Design review of a minibinder against an Anaeromyxobacter DUF488 domain-containing protein

The target, a DUF488 domain-containing protein or one domain of it, had this sequence: MERARLFTVGYEGRTQAQLVLRLREAGVTRVLDVRASARSPRPGFSKAPLGRALAAEGFEYRHLPEAGNPFREEAARDLPGALARYREHLAARPEILTAVLEAAAGARTALLCAEANPRRCHRSVLAERLSEASPGLSVVHL

The 70-residue binder started from this sequence: MIYPVEIELSNGLKAKKFVDIYEKDGETFVYVYPDFDYRKMTEEEMEEYDRIMMKVQEALLEDFERILRQ

Folding the sequences together gives this model.
Amino acid sequence: MERARLFTVGYEGRTQAQLVLRLREAGVTRVLDVRASARSPRPGFSKAPLGRALAAEGFEYRHLPEAGNPFREEAARDLPGALARYREHLAARPEILTAVLEAAAGARTALLCAEANPRRCHRSVLAERLSEASPGLSVVHL
Amino acid sequence: MIYPVEIELSNGLKAKKFVDIYEKDGETFVYVYPDFDYRKMTEEEMEEYDRIMMKVQEALLEDFERILRQ
């Protein structure tokens, strides 16, 4: 039997339809939006239109802004520093990991944020910490 | 392929965008730029912007696909 899996996905460079296809191919049924702000200039990726599109395709959608990166604006200038501060932020607030694990429980779940490359996104730090907190958890970046 | 786009919201606000659509390794990518300071837009303005740009993006993708097949 496979280990428990958690997926992550970024929408950069994709349409809503391409995102849905990617999620469906992975068997995902729940999307946890881990952006600190769910507003986007990219068509279809602000909270309301994204949530409607995912629900129409049969996915559960929930925004967890507490799992977002409060240092995202400085990441443009200093990505390693912003990610290091996010790691400290998670260490100072263990309830964030608990909230994400509870929200992901019981369904094949993808954590969603913008960046195409997970290593440029707080989601990779979040996923790392979740794996450490739940040793049977395997992370797949879509 | 870079498509210059200009849109206007019902309240008169205008946005100039470039929609870059290209294929790499069999996948189609779509980017919209430049980003603008959407913190200044109301939720209503953002929703209208999103509806308009979704339709524009769909039309441009159809055009891109026709060109790609030729």
């Amino acid at each position: 039997m496979e280990r428990a899996r958690l997926f992550t996905v970024g929408y950069e460079g994709r349409t809503q339809a391409q995102l849905v296809l990617r999620l469906r191919e992975a068997g995902v049924t729940r999307v946890l939006d881990v952006r600190a702000s769910a507003r986007s200039p990219r068509p279809g990726f602000s909270k309301a239109p994204l949530g409607r599109a995912l629900a129409a395709e049969g996915f559960e959608y929930r925004h967890l802004p507490e799992a977002g990166n409060p240092f995202r604006e400085e990441a443009a200038r200093d990505l390693p520093g912003a990610l290091a501060r996010y790691r400290e932020h998670l260490a100072a607030r263990p309830e964030i990991l608990t909230a994400v694990l509870e929200a992901a429980a019981g369904a094949r779940t993808a954590l969603l944020c913008a960046e195409a490359n997970p290593r440029r996104c707080h989601r990779s730090v979040l996923a790392e910490r979740l794996s450490e907190a739940s040793p049977g958890l395997s992370v797949v970046h879509l | 392929m870079i498509y210059p786009v200009e849109i206007e919201l019902s309240n008169g606000l205008k946005a100039k965008k470039f929609v870059d659509i290209y294929e790499k390794d069999g996948e189609t990518f779509v980017y919209v730029y430049p980003d603008f300071d959407y913190r200044k837009m109301t939720e209503e303005e953002m929703e209208e912007y999103d509806r308009i740009m979704m339709k524009v993006q769909e039309a441009l993708l159809e055009d891109f696909e026709r060109i790609l097949r030729q």

The site lay mostly on two target loops. The binder's third strand ran along target Glu12 to Thr15, while a binder loop and the following helix met the stretch from target Arg39 to Pro49. All contacts and outcomes here were computed from the interfaces of predicted structures, and none was measured. Each candidate was built on and compared with the best design so far, called the parent sequence. Edits always name binder residues.

Candidate 1 was p.Val30Phe/p.Glu43Asp. Val30, in the third strand, shared a backbone hydrogen bond with target Gly13 and rested on Thr15, and helix residue Glu43 formed a salt bridge with target Arg39. The candidate ranked worse. Both polar links survived, but Phe30 lay against target Pro43 instead of Thr15, and binder Asp35 and Met54 each lost a contact. The larger ring may have shifted the fit.

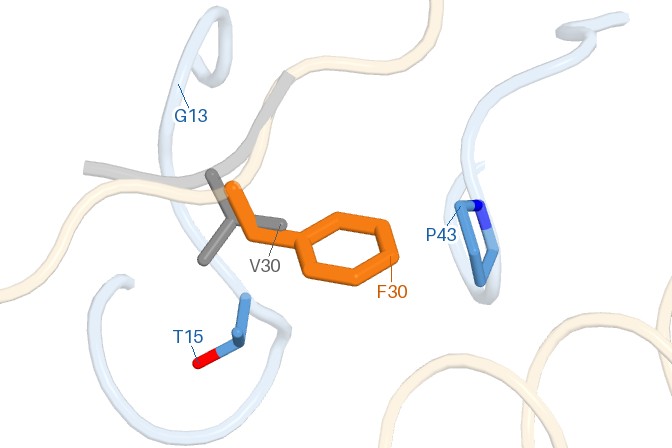
The edit p.Val30Phe is shown with the old side chain gray, the new one orange and target Gly13, Thr15 and Pro43 blue. Dashes in these pictures mark polar contacts in a single prediction; the discussion ignores those that don't recur across predictions.

Candidate 2, p.Phe36Tyr/p.Tyr49Arg, changed a loop residue and a helix residue that both leaned on target Pro41, with Tyr49 also hydrogen bonding to its backbone. The predicted loss was large. No reliable binding arrangement emerged, perhaps because aromatic rings cradle proline well and arginine is a poor substitute beside an already positive target loop.

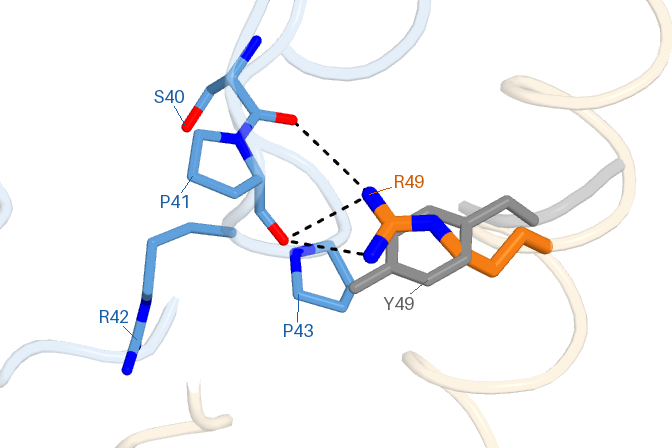
The edit p.Tyr49Arg appears with target Ser40, Pro41, Arg42 and Pro43.

Candidate 3 carried p.Met46Tyr/p.Glu47Asp in the helix. Met46 grazed target Arg39, Ser40 and Ser46, while Glu47 had no lasting contact. It was predicted to bind more weakly. Tyr46 settled against those same residues and hydrogen bonded to Ser46 and the Ser40 backbone, and binder Pro34 replaced Asp35 against target Pro41. The richer contacts did not explain the loss.

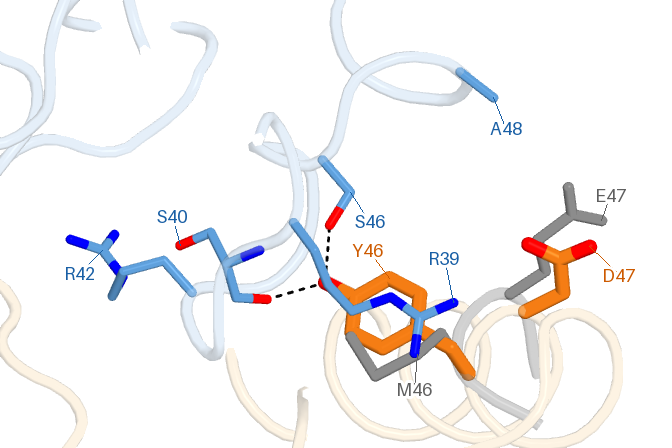
The edits p.Met46Tyr/p.Glu47Asp are drawn near target Arg39, Ser40 and Ser46.

Candidate 4 was p.Glu47Val/p.Asp50Arg. Unlike the unengaged Glu47, helix residue Asp50 hydrogen bonded to the backbone of target Gly44 and touched Pro49. This pair ranked far worse, and the binder could not be placed with confidence. A short carboxylate can accept a hydrogen bond from a backbone amide, a role that the long, positive arginine probably could not fill.

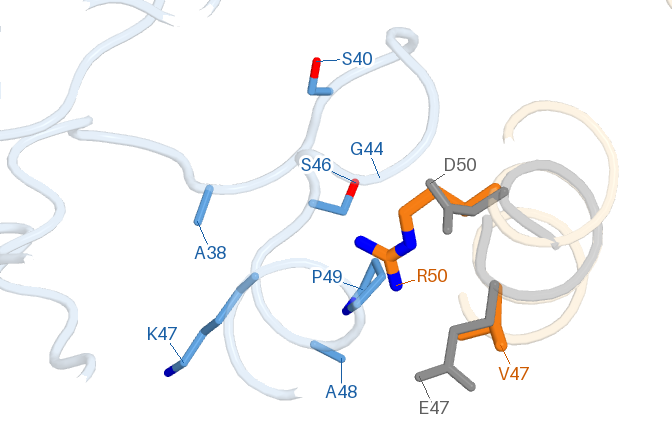
The edits p.Glu47Val/p.Asp50Arg are overlaid on the parent pose near target Gly44, Ser46 and Pro49.

Candidate 5, p.Tyr31Phe/p.Asp50Glu, altered the strand residue covering target Glu12 and Gly13, along with the aspartate bonded to target Gly44. The result was a predicted loss. Phe31 kept its packing, and Glu50 kept its contacts while also reaching target Pro43 and Ser46. Other contacts were reshuffled, with binder Val32 leaving target Pro43, so the longer acid may have nudged the binder out of position.

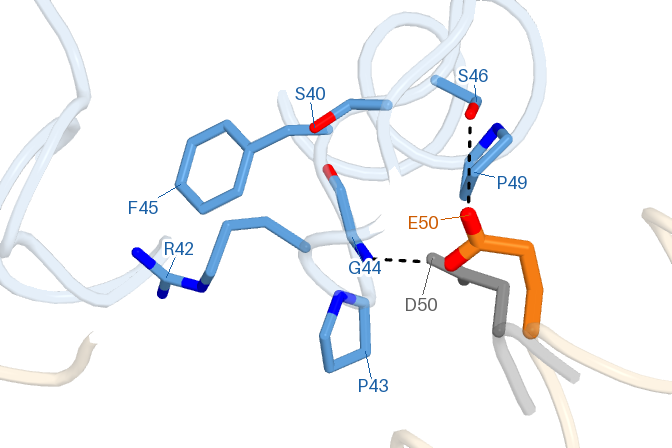
The edit p.Asp50Glu is shown with target Pro43, Gly44, Ser46 and Pro49.

Candidate 6 was p.Phe36Leu/p.Gln57Glu. Phe36 lay against target Pro41, and helix residue Gln57 against target Pro43. It ranked worse. Glu57 added a salt bridge to target Arg42, but Leu36 made no consistent contact and binder Val32 again left target Pro43. The new charge pair may not have repaid the lost packing.

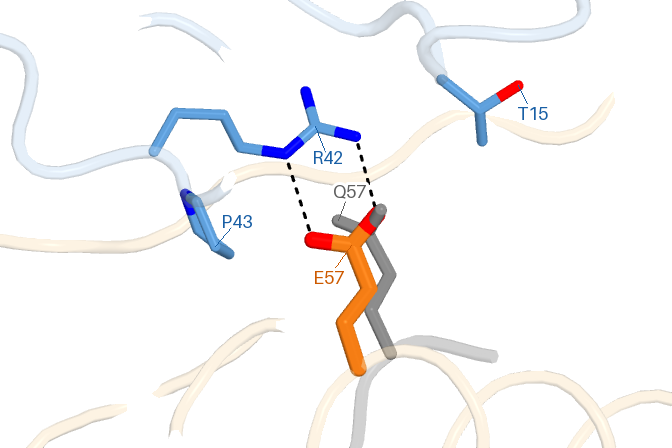
The edit p.Gln57Glu appears beside target Thr15, Arg42 and Pro43.

Candidate 7 carried p.Phe29Lys/p.Tyr38Val. Strand residue Phe29 only brushed target Gly13. Loop residue Tyr38 lay against target Arg39 and Pro41 and bonded to that arginine through its own backbone. The pair ranked better and became the parent sequence. Lys29 rested on target Gly13, while Val38 retained the backbone bond and the proline contact. A closer strand fit may have helped, though neither edit was tested alone.

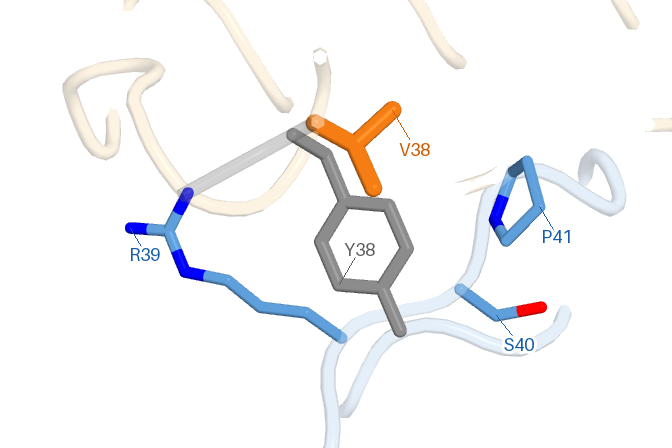
The edit p.Tyr38Val is drawn with target Arg39, Ser40 and Pro41.

Candidate 8, p.Tyr49Phe/p.Gln57Tyr, changed the helix residues facing target Pro41 and Pro43, respectively. Binding was predicted to weaken. Both new rings touched their prolines, and binder Lys17 and Val38 gained contacts, but Phe49 lacked the hydroxyl that had bonded to the target Pro41 backbone. That missing bond was a plausible cause, as was added bulk at position 57.

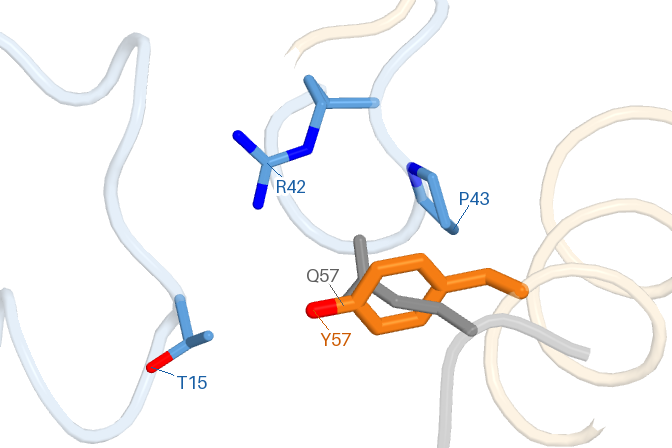
The edit p.Gln57Tyr is shown near target Thr15, Arg42 and Pro43.

Candidate 9 was p.Lys29Phe/p.Arg69His. Lys29 touched target Gly13, whereas Arg69, near the helix end, had no regular partner on the target. A predicted gain made this the parent sequence. The restored Phe29 now also rested on target Gly13, and His69 stayed unengaged, so the contacts offered no clear reason.

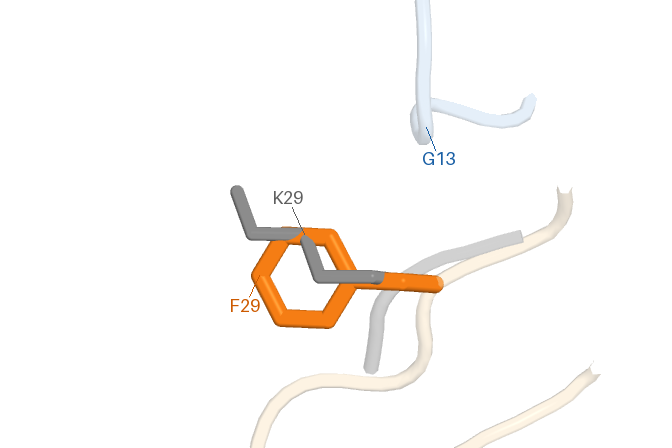
The edit p.Lys29Phe appears next to target Gly13.

Candidate 10 carried p.Lys17Met/p.Phe29Lys. Lys17, in the second strand, skimmed target Pro41, and Phe29 lay on target Gly13. It was predicted to bind more tightly, and both edits were carried forward. Met17 had no lasting contact, and Lys29 kept the glycine contact. Binder Pro34 replaced Asp35 at target Pro41, binder Val38 reached target Arg39 and Ser40, and binder Gln57 lost a hydrogen bond to target Arg42. Removing a positive charge near the target's arginines may have let the binder loop settle closer.

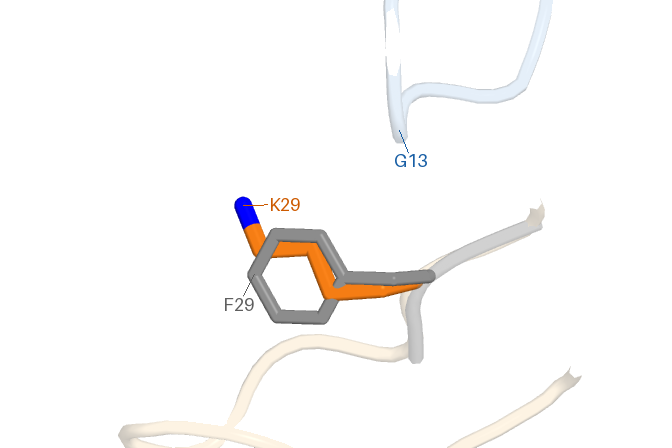
The edit p.Phe29Lys is drawn beside target Gly13.

Candidate 11 was p.Pro34Trp/p.Gln57Asp. Pro34, at the end of the third strand, touched target Pro41, and Gln57 touched target Pro43. It ranked far worse. Both replacements kept those contacts, but binder Asp50 lost its bond to target Gly44 and binder Lys29 left target Gly13. The bulky ring or the shorter acid seemed to disturb distant parts of the interface.

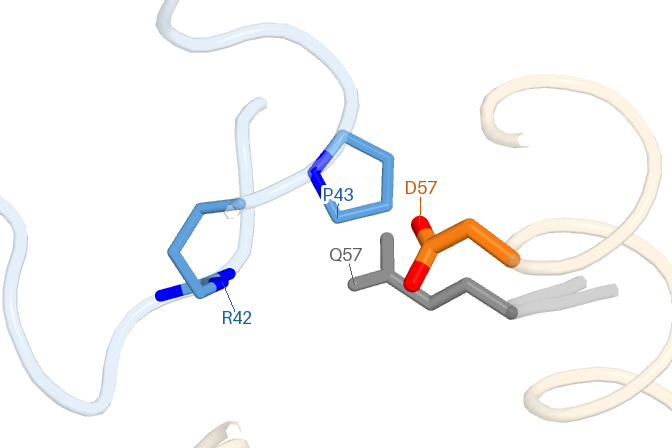
The edit p.Gln57Asp is shown with target Arg42 and Pro43.

Candidate 12, p.Ala15Leu/p.Thr28Pro, changed a second-strand residue with no regular target contact and a third-strand residue whose backbone bonded to target Gln18. The ranking was essentially unchanged, and the parent sequence stayed. Leu15 remained unengaged and Pro28 kept the bond, presumably through the carbonyl oxygen, which proline still offers.

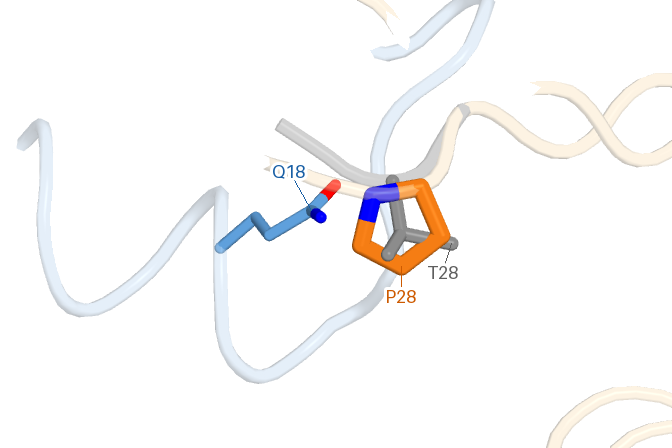
The edit p.Thr28Pro appears beside target Gln18.

Candidate 13 was p.Phe36Ala/p.Tyr49Phe. By now Phe36 only grazed target Pro41, while Tyr49 still lay against it and bonded to its backbone. A large predicted loss followed, with no dependable placement of the binder. Phe49 had still allowed a defined complex in candidate 8, which suggested that Phe36 mattered more than its light contact implied, perhaps by supporting the binder loop.

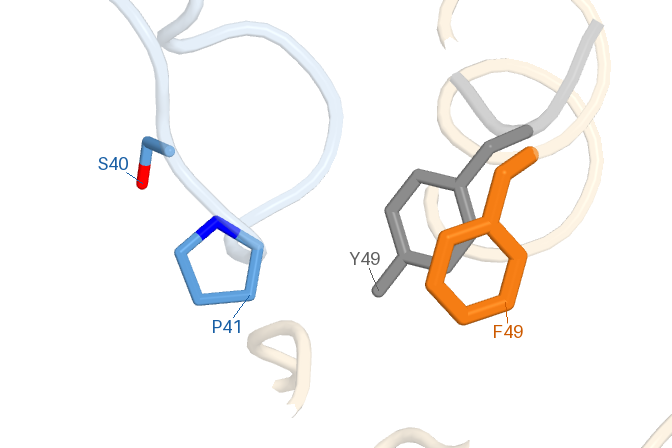
The edit p.Tyr49Phe is overlaid on the parent pose with target Ser40 and Pro41.

Candidate 14 carried p.Tyr31Phe/p.Glu43Asp. Tyr31 covered target Glu12 and Gly13, and Glu43 paired with target Arg39. It ranked about level with the parent sequence and was not adopted. Packing and salt bridge both persisted, so the hydroxyl and the acid's length appeared dispensable. This pointed to p.Val30Phe and p.Asp50Glu as the likelier causes of the losses in candidates 1 and 5, although those had a different parent sequence.

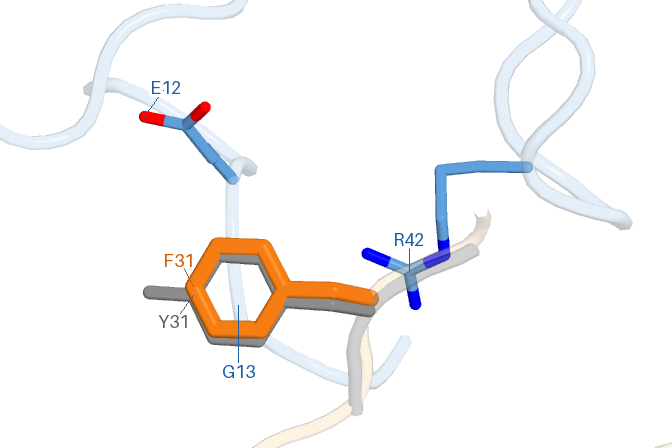
The edit p.Tyr31Phe is drawn with target Glu12, Gly13 and Arg42.

Candidate 15 was p.Phe36Tyr/p.Asp50Trp. Phe36 lightly touched target Pro41, and Asp50 engaged target Gly44 and Pro49. Predicted binding was far weaker, and the binder's position was uncertain. Tryptophan probably crowded the target loop and could not accept the backbone hydrogen bond, though Tyr36 may have contributed.

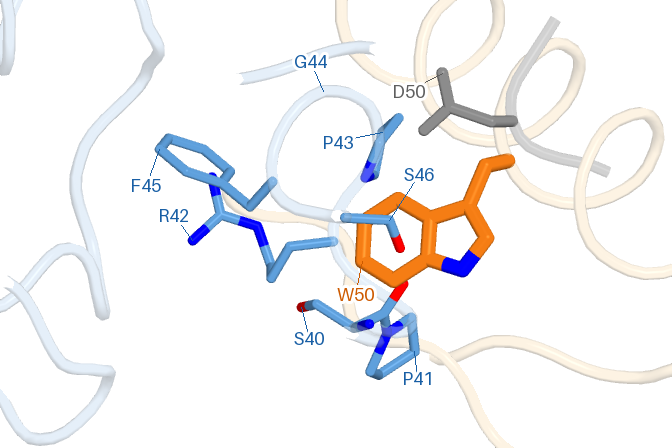
The edit p.Asp50Trp is overlaid on the parent pose along target Ser40 to Ser46.

Candidate 16, p.Phe36Met/p.Met46Gln, replaced the ring skimming target Pro41 and the methionine that now lay against target Arg39. It ranked far worse. Met36 had no stable contact, Gln46 only brushed the target, and binder Val38 lost its backbone bond to target Arg39 and its packing there and on Ser40. The original nonpolar side chains may have held the binder loop in place.

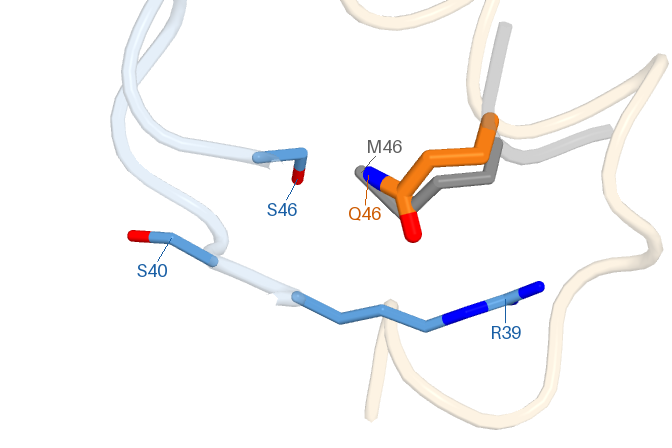
The edit p.Met46Gln is shown near target Arg39, Ser40 and Ser46.

Candidate 17 was p.Asp50Tyr/p.Leu61Gln. Asp50 held the target Gly44 backbone, and Leu61, farther along the helix, just reached target Thr15. The predicted loss was large, and no convincing complex formed. As with arginine and tryptophan, a big side chain at position 50 probably did not fit, although the leucine edit could not be excluded.

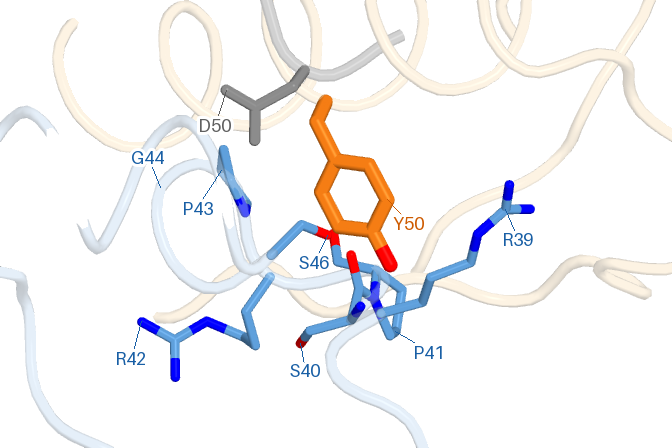
The edit p.Asp50Tyr is overlaid on the parent pose near target Pro43, Gly44 and Ser46.

Candidate 18 carried p.Val38Tyr/p.Arg39Glu in the loop. Val38 touched target Arg39, Ser40 and Pro41 and made its backbone bond, while the binder's own Arg39 formed a salt bridge with target Glu73. The prediction hardly moved, so the parent sequence was retained. Tyr38 preserved the valine's contacts, and Glu39 traded the bridge for a hydrogen bond to target Ser37, possibly an even exchange.

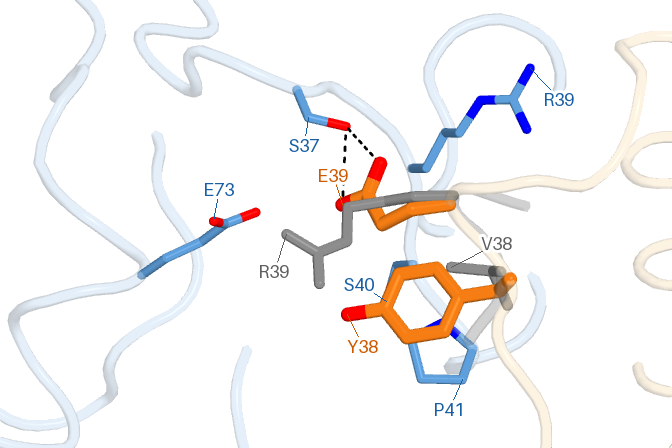
The edits p.Val38Tyr/p.Arg39Glu appear with target Ser37, Arg39, Ser40, Pro41 and Glu73.

The best design was candidate 10, which ranked far better than the start and differed from it by p.Lys17Met/p.Phe29Lys/p.Tyr38Val/p.Arg69His. Its sequence was: MIYPVEIELSNGLKAKMFVDIYEKDGETKVYVYPDFDVRKMTEEEMEEYDRIMMKVQEALLEDFERILHQ

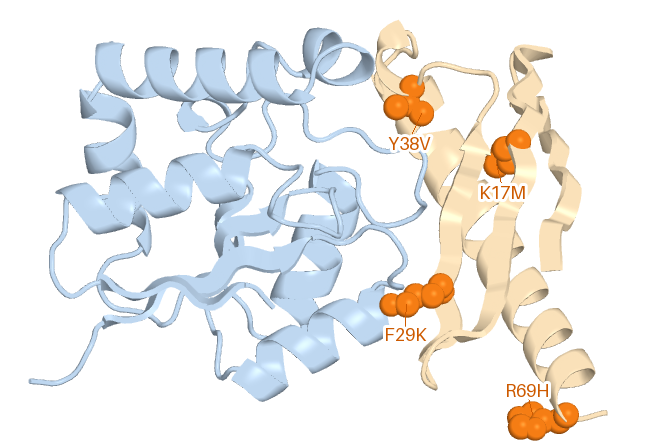
The whole final complex shows the target in pale blue, the binder in pale orange and the changed side chains as orange spheres.

The retained edits arrived in pairs, so none earned individual credit, and Met17 and His69 made no lasting target contact. Overall, the predictions favored a binder that held the target loops through backbone hydrogen bonds and covered both target Pro41 and Pro43. On the strand, they favored compact Val30 paired with target Gly13, and an aromatic ring, tyrosine or phenylalanine, at position 31. Around target Pro41 they favored binder Val32, Pro34, Phe36 and Tyr49 with its hydroxyl, while binder Met53, Met54 and Gln57 covered target Pro43. The target Gly44 backbone was best served by the short acid Asp50. Target Arg39 suited backbone bonds from binder positions 38 and 41, either acid at 43 and methionine at 46.

The predictions disfavored bulk at binder positions 30, 34 and especially 50, and every candidate that altered Phe36, Met46, Tyr49, Asp50 or Gln57 ranked worse, though always with a second edit present. They favored preserving this fit over adding new hydrogen bonds or salt bridges at its expense.